The target is a Rid family hydrolase with this sequence: MSEIQFKNGNGRFSEAVIHSGIIYTSGIVGDTPGADASLQTKEILAHFDRILAENHSDRKHILDLTVIIPDIRKNVNVVGDIINAWVNQDALPARFTYQGLLVSPLWNVEISMRAAQKS

The binder is a nanobody (VHH) that starts from this sequence: QVQLVESGGGLVQAGGSLRLACIASGRTSSVDFMAWFRQAPGKEREFVAAIRLSDDSTYYGESVKGRFTISRDNAKNTVYLQMNRLKPEDTAVYFCAALKLLNKGPSFREVEAFWGQGTQVTVSS

In silico complex, binder last:
């Protein structure tokens, strides 16, 4: 029976949960509230690089990305372009992008990820 | 818990400059960013600039980058917005904000925001 690992919890939920070799992240926002979607996307992807490295994974093992953009018509192209430049071109993850309100109006993008650990 | 008072707004011709100031008082020790936003009539509030108080890193909205500069004076609890080469599309009410991040880490990161009353900037063509 595979063990469930709970990573970097804040008392309410985990930053990531690992089960059966799969990493499930929480929704991740940026570091600079109010900044445009371009900067916030780069900040999120830096957090994903850290989470992947901490958990025996990399950009080649991403299974899917879920992208939430409060103003999708304004920001989908810039967010998409930054993600497209960041992902491994030989291992493109599944992606689901939609519009939704986030916990604060000062966040312009939130992304969650599932990734496989390296064997 | 944080009070913000803006000043420096007014009427200016295109190509001109203005300097906005925001004086913070109250419980300012837990504030993570000071920022400027603006809102033109009939439009949503737009991010202008921010300064991170821990290291003075600065961030700018794309429409003002290269023309506006955010800075601060720690001794006076004051944040400034220097606005150069002003355009009619910069016309808006400018709001100072103090932003407190309520969570460690980037997951479900709540932000408590304290807003000033706003100062009108009008740029005539």
């Amino acid at each position: 029976m595979s063990e469930i690992q709970f990573k970097n919890g804040n008392g309410r939920f985990s930053e990531a949960v690992i089960h059966s070799g799969i990493i499930y992240t929480s929704g991740i926002v940026g570091d600079t509230p109010g900044a445009d979607a371009s900067l916030q996307t780069k900040e999120i992807l830096a957090h994903f690089d850290r989470i992947l490295a901490e958990n025996h994974s990399d950009r080649k093992h991403i299974l899917d990305l879920t992208v939430i953009i409060p103003d999708i018509r304004k920001n989908v192209n810039v967010v998409g372009d930054i993600i497209n430049a960041w992902v491994n071109q030989d291992a493109l993850p599944a992606r689901f992008t939609y519009q939704g309100l986030l916990v604060s109006p000062l966040w312009n993008v939130e992304i969650s990820m599932r990734a496989a650990q390296k064997s | 818990q944080v009070q913000l008072v803006e000043s420096g707004g007014g009427l200016v011709q295109a190509g001109g400059s203005l300097r906005l100031a925001c004086i913070a008082s109250g419980r300012t020790s837990s504030v993570d960013f000071m920022a400027w936003f603006r809102q033109a009539p009939g439009k949503e509030r737009e991010f202008v600039a921010a300064i991170r108080l821990s290291d003075d890193s600065t961030y700018y909205g794309e429409s003002v980058k290269g023309r506006f500069t955010i800075s601060r004076d720690n001794a006076k609890n004051t944040v400034y917005l220097q606005m150069n080469r002003l355009k009619p599309e910069d016309t808006a009410v400018y709001f100072c904000a103090a932003l407190k991040l309520l969570n460690k880490g980037p997951s479900f990161r709540e932000v408590e925001a304290f807003w000033g009353q706003g100062t009108q900037v009008t740029v005539s063509s």

The site on the target is built mostly from loops: Asn10, Arg12 and Phe13, a long stretch from Ser26 to Asp36, and a largely hydrophobic patch of Val103, Ser104, Leu106 and Trp107. Strands contribute Glu15 and Glu110, while Leu39, Glu43, His47 and Arg50 are helical. Each chain is numbered sequentially, without an antibody numbering scheme.

All structures and changes in binding described here are computed, not measured in a laboratory. Each design is compared with the parent sequence, the best one found up to that point.

Q: What does Y59G, in the binder's CDR2, do to the complex?

A: Predicted affinity holds about steady, and the parent sequence stays. Tyr59 lies against target Thr32 and Leu39, whereas glycine only grazes Leu39. Meanwhile binder Phe33 reaches target Asp31, and the backbone of binder Glu62 forms a hydrogen bond to target Asp36. Either the ring contributes little or these gains offset its loss.

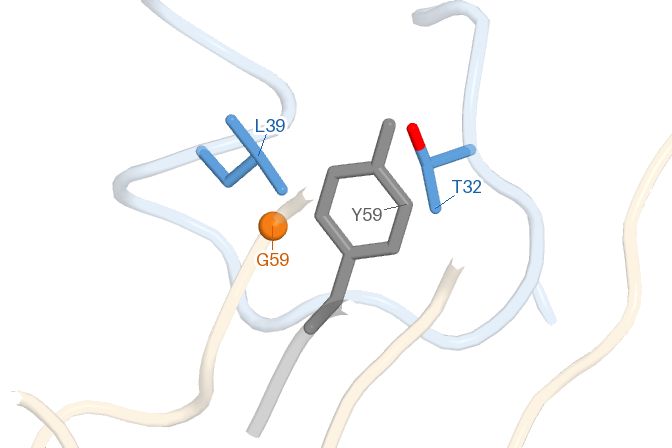
Y59G near target Thr32 and Leu39, with the old side chain in gray, the new residue in orange and target residues in blue. Throughout, dashed lines are the polar contacts of just the one model drawn; only those that persist from model to model count as bonds in the text.

Q: How does V111Y in CDR3 fare?

A: It is predicted to destabilize the complex and is not kept. Val111 nestles among target Pro33, Ser104, Leu106 and Trp107, of which tyrosine retains only Trp107. The binder shifts, making new contacts through its Pro106 and Ser107, but its Phe33 leaves target Thr32 and its Leu101 leaves target Pro33 and Trp107. The ring is probably too large for this hollow.

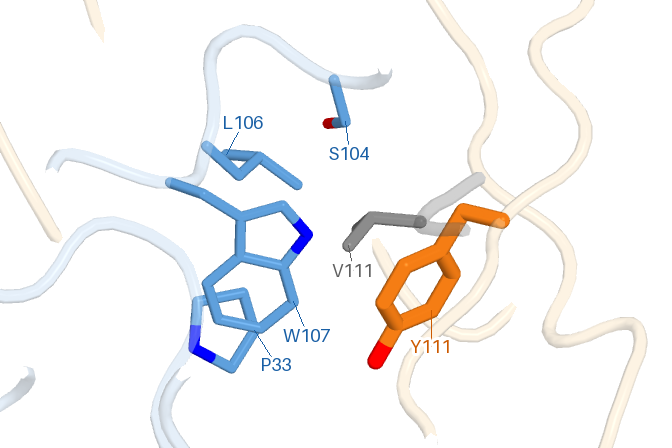
V111Y with target Pro33, Ser104, Leu106 and Trp107.

Q: What happens when R109L removes a charge from CDR3?

A: The design underperforms in silico and is dropped. Arg109 makes a salt bridge with target Asp31, donates a hydrogen bond to the target's Gly30 backbone and rests against target Val29 and Trp107. Its own backbone also bonds to that tryptophan. The leucine variant cannot be placed reliably on the target, so its contacts are unknown, but a hydrocarbon side chain has no way to reproduce arginine's polar interactions.

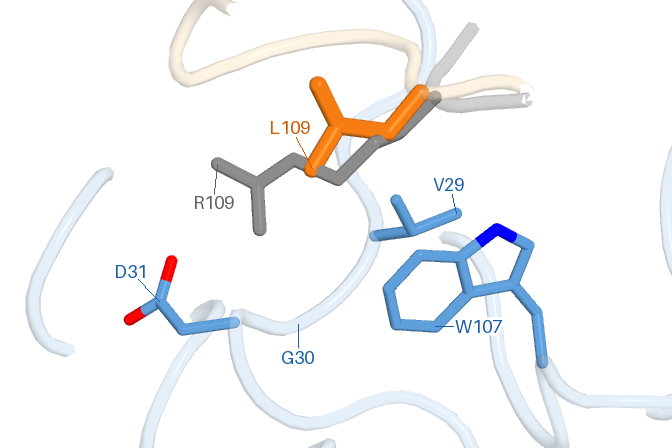
R109L with target Val29, Gly30, Asp31 and Trp107.

Q: What is the effect of V111L, which adds a carbon to a CDR3 side chain?

A: Predicted affinity falls, so valine stays. Leucine still meets target Pro33, Leu106 and Trp107 but loses Ser104, and binder framework Phe37 parts from target Gly34. Binder Glu44 moves away from the like charge of target Asp71, evidently without making up the difference. Together with the tyrosine result, this suggests a space sized for valine.

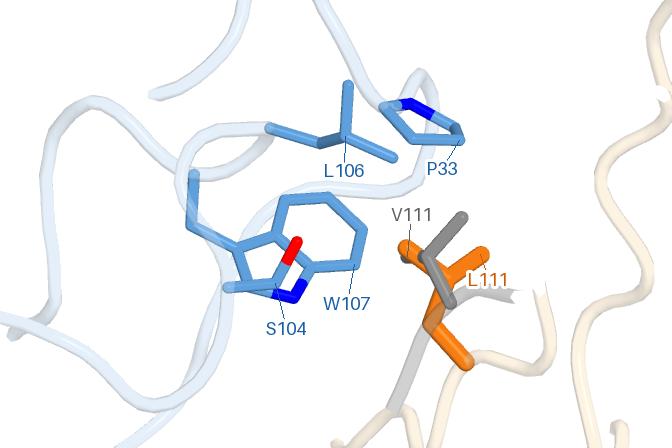
V111L among target Pro33, Ser104, Leu106 and Trp107.

Q: What comes of adding a hydroxyl to CDR1 with F33Y?

A: Predicted binding is essentially unchanged, and the substitution is not adopted. Tyrosine keeps phenylalanine's contacts with target Thr32 and Pro33, and it also touches target Asp31 and hydrogen-bonds to its backbone. The new bond may do no more than repay the cost of taking the hydroxyl out of water.

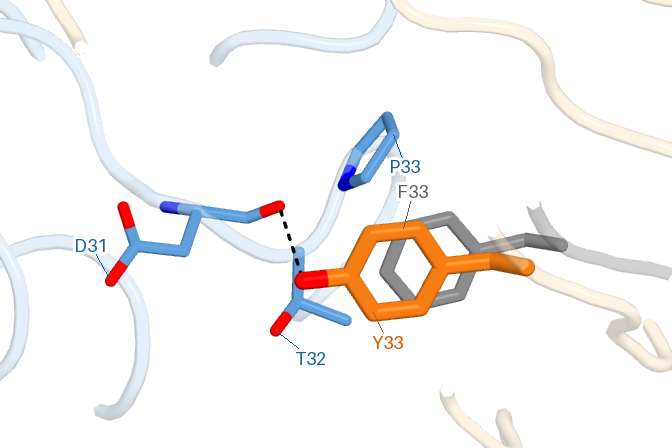
F33Y beside target Asp31, Thr32 and Pro33.

Q: And F33L, at the same position?

A: This is predicted to strengthen binding, and the design becomes the parent sequence. Leucine covers target Thr32 and Pro33 as phenylalanine does. The difference appears at binder Arg52 in CDR2, which now lies against target Asp31 and forms hydrogen bonds to that residue's backbone and to target Thr32. A smaller side chain at binder position 33 plausibly gives the arginine room that neither aromatic ring allows.

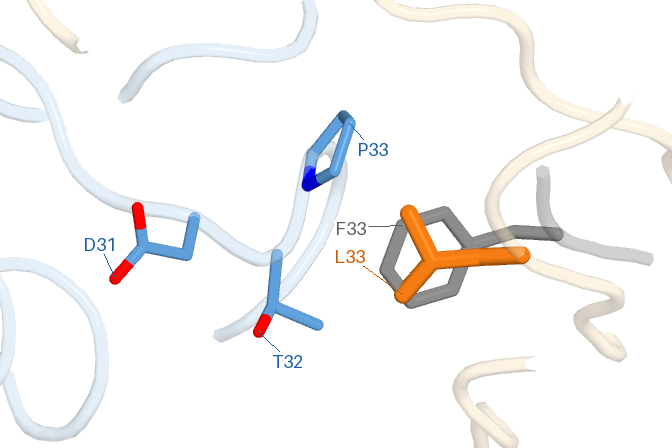
F33L beside target Asp31, Thr32 and Pro33.

Q: How does the complex respond to L99V in CDR3?

A: Predicted affinity falls sharply, and Leu99 is retained. Valine keeps leucine's contact with target Pro33 and adds Leu106. Binder Phe108 gains a backbone hydrogen bond with target Gly27, and binder Glu110 a salt bridge with target Arg12, while binder Arg109 loses its bond to target Gly30. That loss may matter, but the contacts do not readily explain so large a drop.

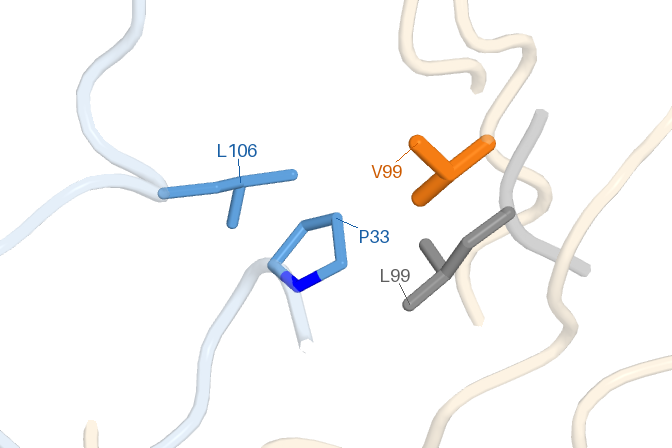
L99V with target Pro33 and Leu106.

Q: What does E110I do in the binder's CDR3?

A: It is predicted to destabilize the complex severely and is discarded. In the parent sequence this glutamate leans on target Val103. Isoleucine might seem a natural partner for valine, yet no dependable bound arrangement emerges for it. The glutamate's charge, or its effect on loop shape, may be what counts, though there are no new contacts to judge by.

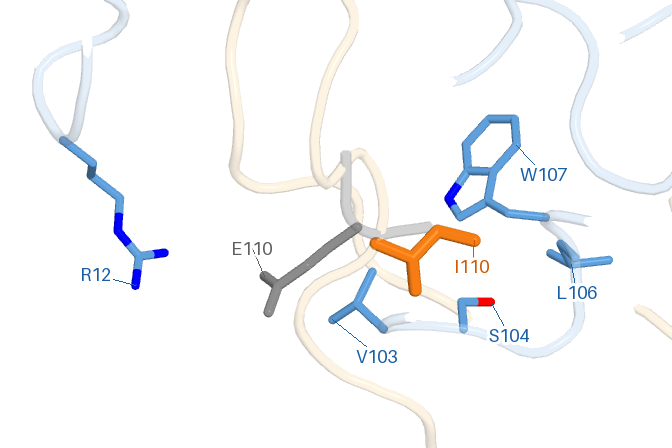
Binder E110I with target Arg12, Val103, Ser104, Leu106 and Trp107.

Q: What happens when S107A and F108Y enter CDR3 together?

A: The pair outperforms the parent sequence in silico, and both are carried forward. As before, both positions touch target Phe13, and the aromatic ring also meets target Val103. Binder Tyr108 adds a hydrogen bond between its backbone and that of target Gly27, while binder Arg109 gives up contact with target Val29. The loop may sit better against the target's main chain, but neither substitution can be credited alone.

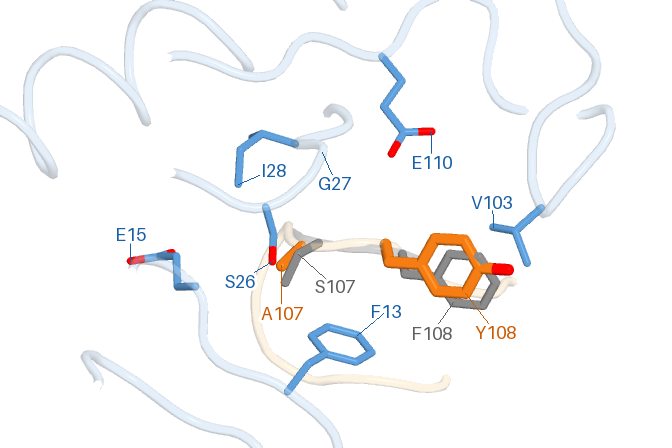
S107A and F108Y with target Phe13, Glu15, Ser26, Gly27, Ile28, Val103 and Glu110.

Q: How does A107W in the binder's CDR3 compare?

A: It is predicted to weaken binding, so alanine remains. Alanine touches only target Phe13, whereas tryptophan spreads over target Asn8, Asn10, Phe13, Ser14, Glu15 and Ser26 and hydrogen-bonds to the Phe13 backbone. Most of those residues are polar, and covering them with a large ring may cost more in lost hydration than the extra contact returns.

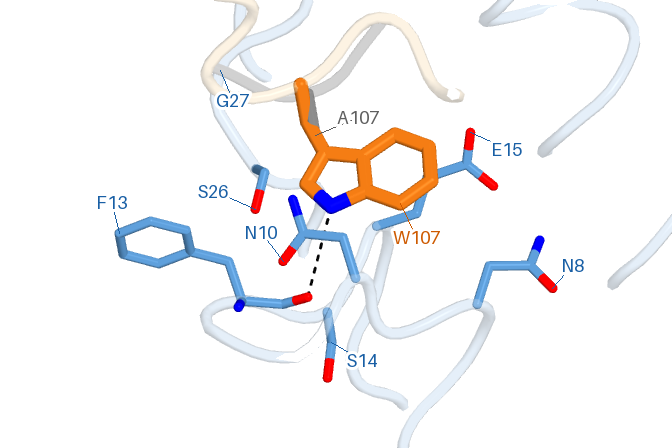
Binder A107W with target Asn8, Asn10, Phe13, Ser14, Glu15, Ser26 and Gly27.

Q: What follows from placing an aromatic ring in CDR3 with R109F?

A: Predicted affinity falls steeply, and arginine stays. Phenylalanine preserves the backbone hydrogen bond to target Trp107 but settles against target Phe13 and Val103, giving up the Asp31 salt bridge and the Gly30 bond. Binder Leu33, Arg52 and Pro106 also lose their packing against target Thr32, Asp31 and Ile28, respectively. Taken with R109L, this suggests that arginine's polar tip anchors the binder to the target's long loop.

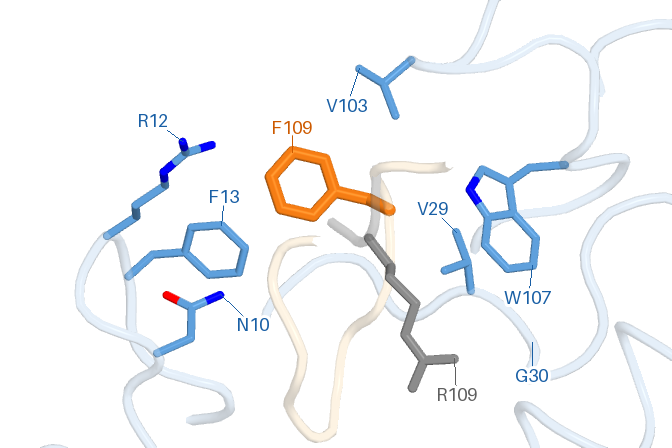
R109F with target Asn10, Arg12, Phe13, Val29, Gly30, Val103 and Trp107.

Q: What do L101V and Y108P do together in CDR3?

A: The design underperforms by a wide margin in silico, and neither substitution is kept. Binder Leu101 spans target Pro33 and Trp107, but valine reaches only Pro33. Proline at binder position 108 still touches target Phe13 and Val103 but loses the backbone bond with Gly27, perhaps because it lacks an amide hydrogen. Binder Pro106 gains contact with target Glu15. Either loss, or both, could underlie the result.

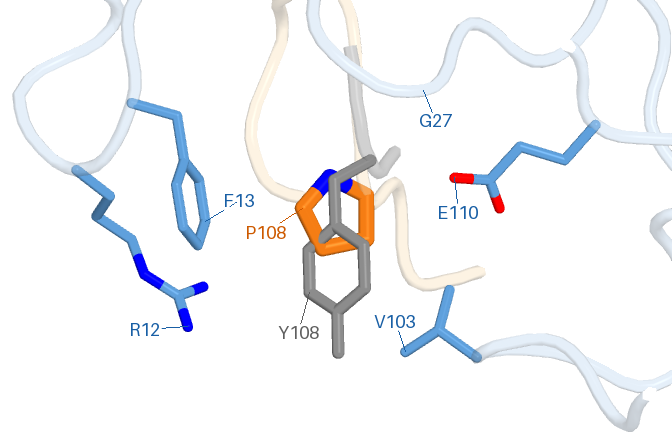
Y108P with target Arg12, Phe13, Gly27, Val103 and Glu110.

Q: What about L99F, which enlarges a CDR3 side chain?

A: It performs about level with the parent sequence in silico and does not replace it. Phenylalanine keeps the contact with target Pro33 and adds Leu106, but binder Phe37 loses target Leu106 and binder Val111 loses target Ser104. Packing seems to be redistributed with no net gain. The position tolerates this ring much better than the shorter, beta-branched valine.

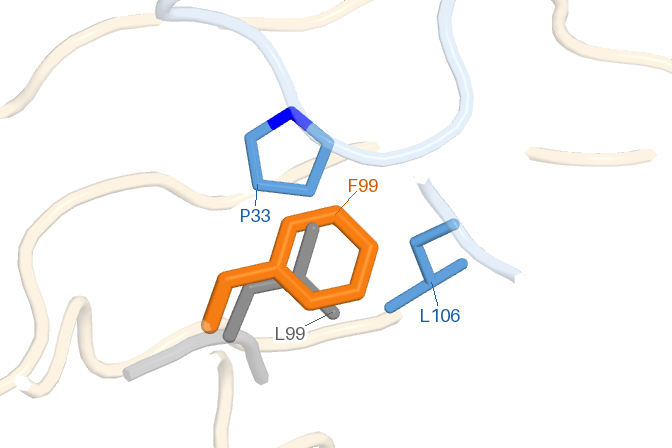
L99F with target Pro33 and Leu106.

Q: How does L101H in CDR3 turn out?

A: It is predicted to weaken binding greatly and is set aside. Where leucine bridges target Pro33 and Trp107, histidine merely brushes Trp107. Binder Leu33 also loses target Thr32, and binder Arg52 loses its packing and hydrogen bond with target Asp31. A flat, polar ring probably suits this hydrophobic spot poorly, loosening CDR1 and CDR2 as well.

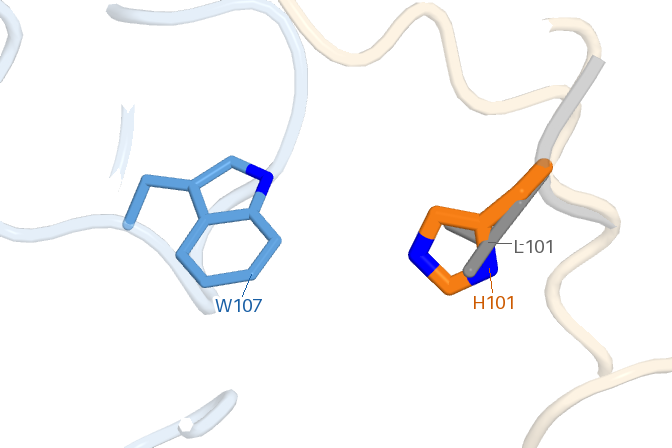
L101H near target Trp107, with the old binder superimposed on the new pose.

Q: What is the result of R52Y in CDR2?

A: The complex is predicted to be strongly destabilized, so Arg52 remains. Tyrosine still hydrogen-bonds to the backbone of target Asp31, but it loses arginine's packing against that residue and its bond to target Thr32. Binder Arg109 also loses its bond to target Gly30. A flexible, positive side chain with several donors likely matches this acidic stretch better than a lone hydroxyl on a rigid ring.

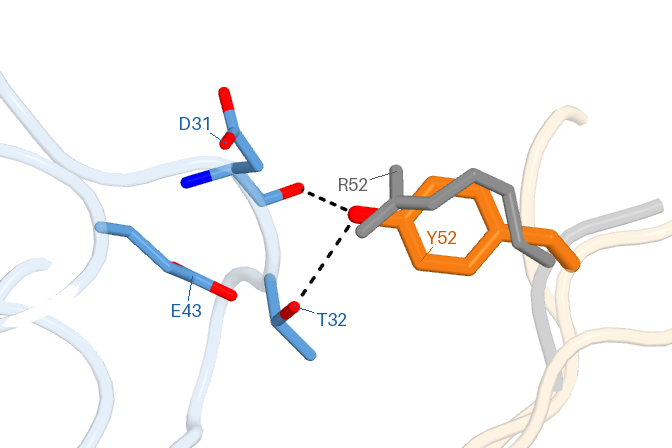
R52Y with target Asp31, Thr32 and Glu43.

Q: What happens when Y108N exchanges a CDR3 ring for a small amide?

A: Predicted affinity rises, and this design becomes the parent sequence. Asparagine lets go of target Val103 but keeps the contact with target Phe13 and the backbone bond with target Gly27. Next door, binder Ala107 gains contact with target Glu15. The ring appears dispensable, and a compact polar residue may let the loop settle more comfortably.

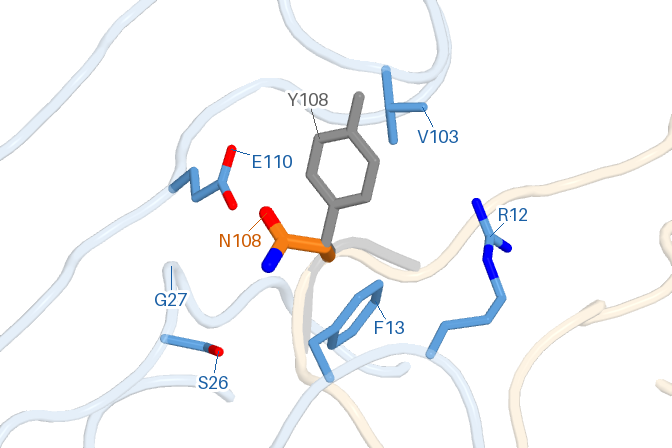
Y108N with target Arg12, Phe13, Ser26, Gly27, Val103 and Glu110.

Q: Which design comes out best overall?

A: The one carrying F33L, S107A and F108N, the last by way of tyrosine. It far outperforms the starting nanobody in silico, and its interface is modelled with confidence.

Its sequence is: QVQLVESGGGLVQAGGSLRLACIASGRTSSVDLMAWFRQAPGKEREFVAAIRLSDDSTYYGESVKGRFTISRDNAKNTVYLQMNRLKPEDTAVYFCAALKLLNKGPANREVEAFWGQGTQVTVSS

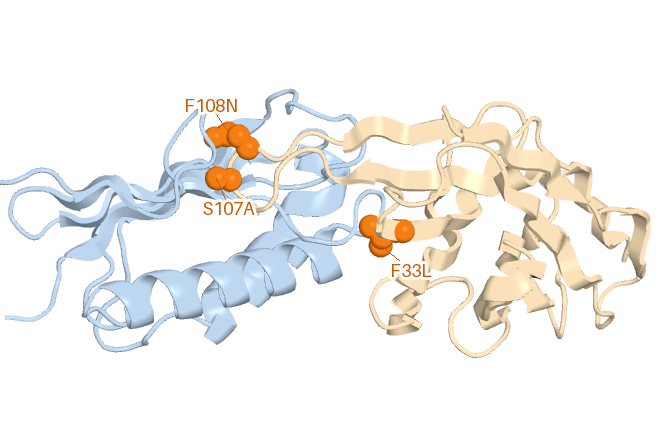
The whole final complex, with the target in pale blue, the binder in pale orange and side chains that differ from the start as orange spheres.

Q: What does this target want from a binder?

A: The predictions favor a polar grip on the target's long loop. Binder Arg109 pairs with target Asp31 and bonds to Gly30, while binder Arg52 bonds to the target's Asp31 backbone and Thr32. The main chain of binder Pro106 and Asn108 extends that grip to target Val29 and Gly27.

They also favor closely fitted aliphatic side chains around target Pro33 and Trp107, namely binder Leu99, Leu101 and Val111, with framework Phe37 and Phe47 covering target Gly34 nearby. Modest size is preferred elsewhere in the binder: leucine over an aromatic ring at 33, alanine over tryptophan at 107, and asparagine over tyrosine at 108. Binder Glu110, which ends up salt-bridged to target Arg12, is worth keeping, while Tyr59 appears to matter less.

In the binder, the predictions argue against replacing either arginine with a hydrophobic or aromatic residue, putting isoleucine at 110, enlarging Val111, shortening Leu99 or making Leu101 polar. Proline at 108 and valine at 101 are suspect, though tested only together. Extra contacts alone are a poor guide, and the favored designs are those that preserve the hydrogen bonds along the target's loop.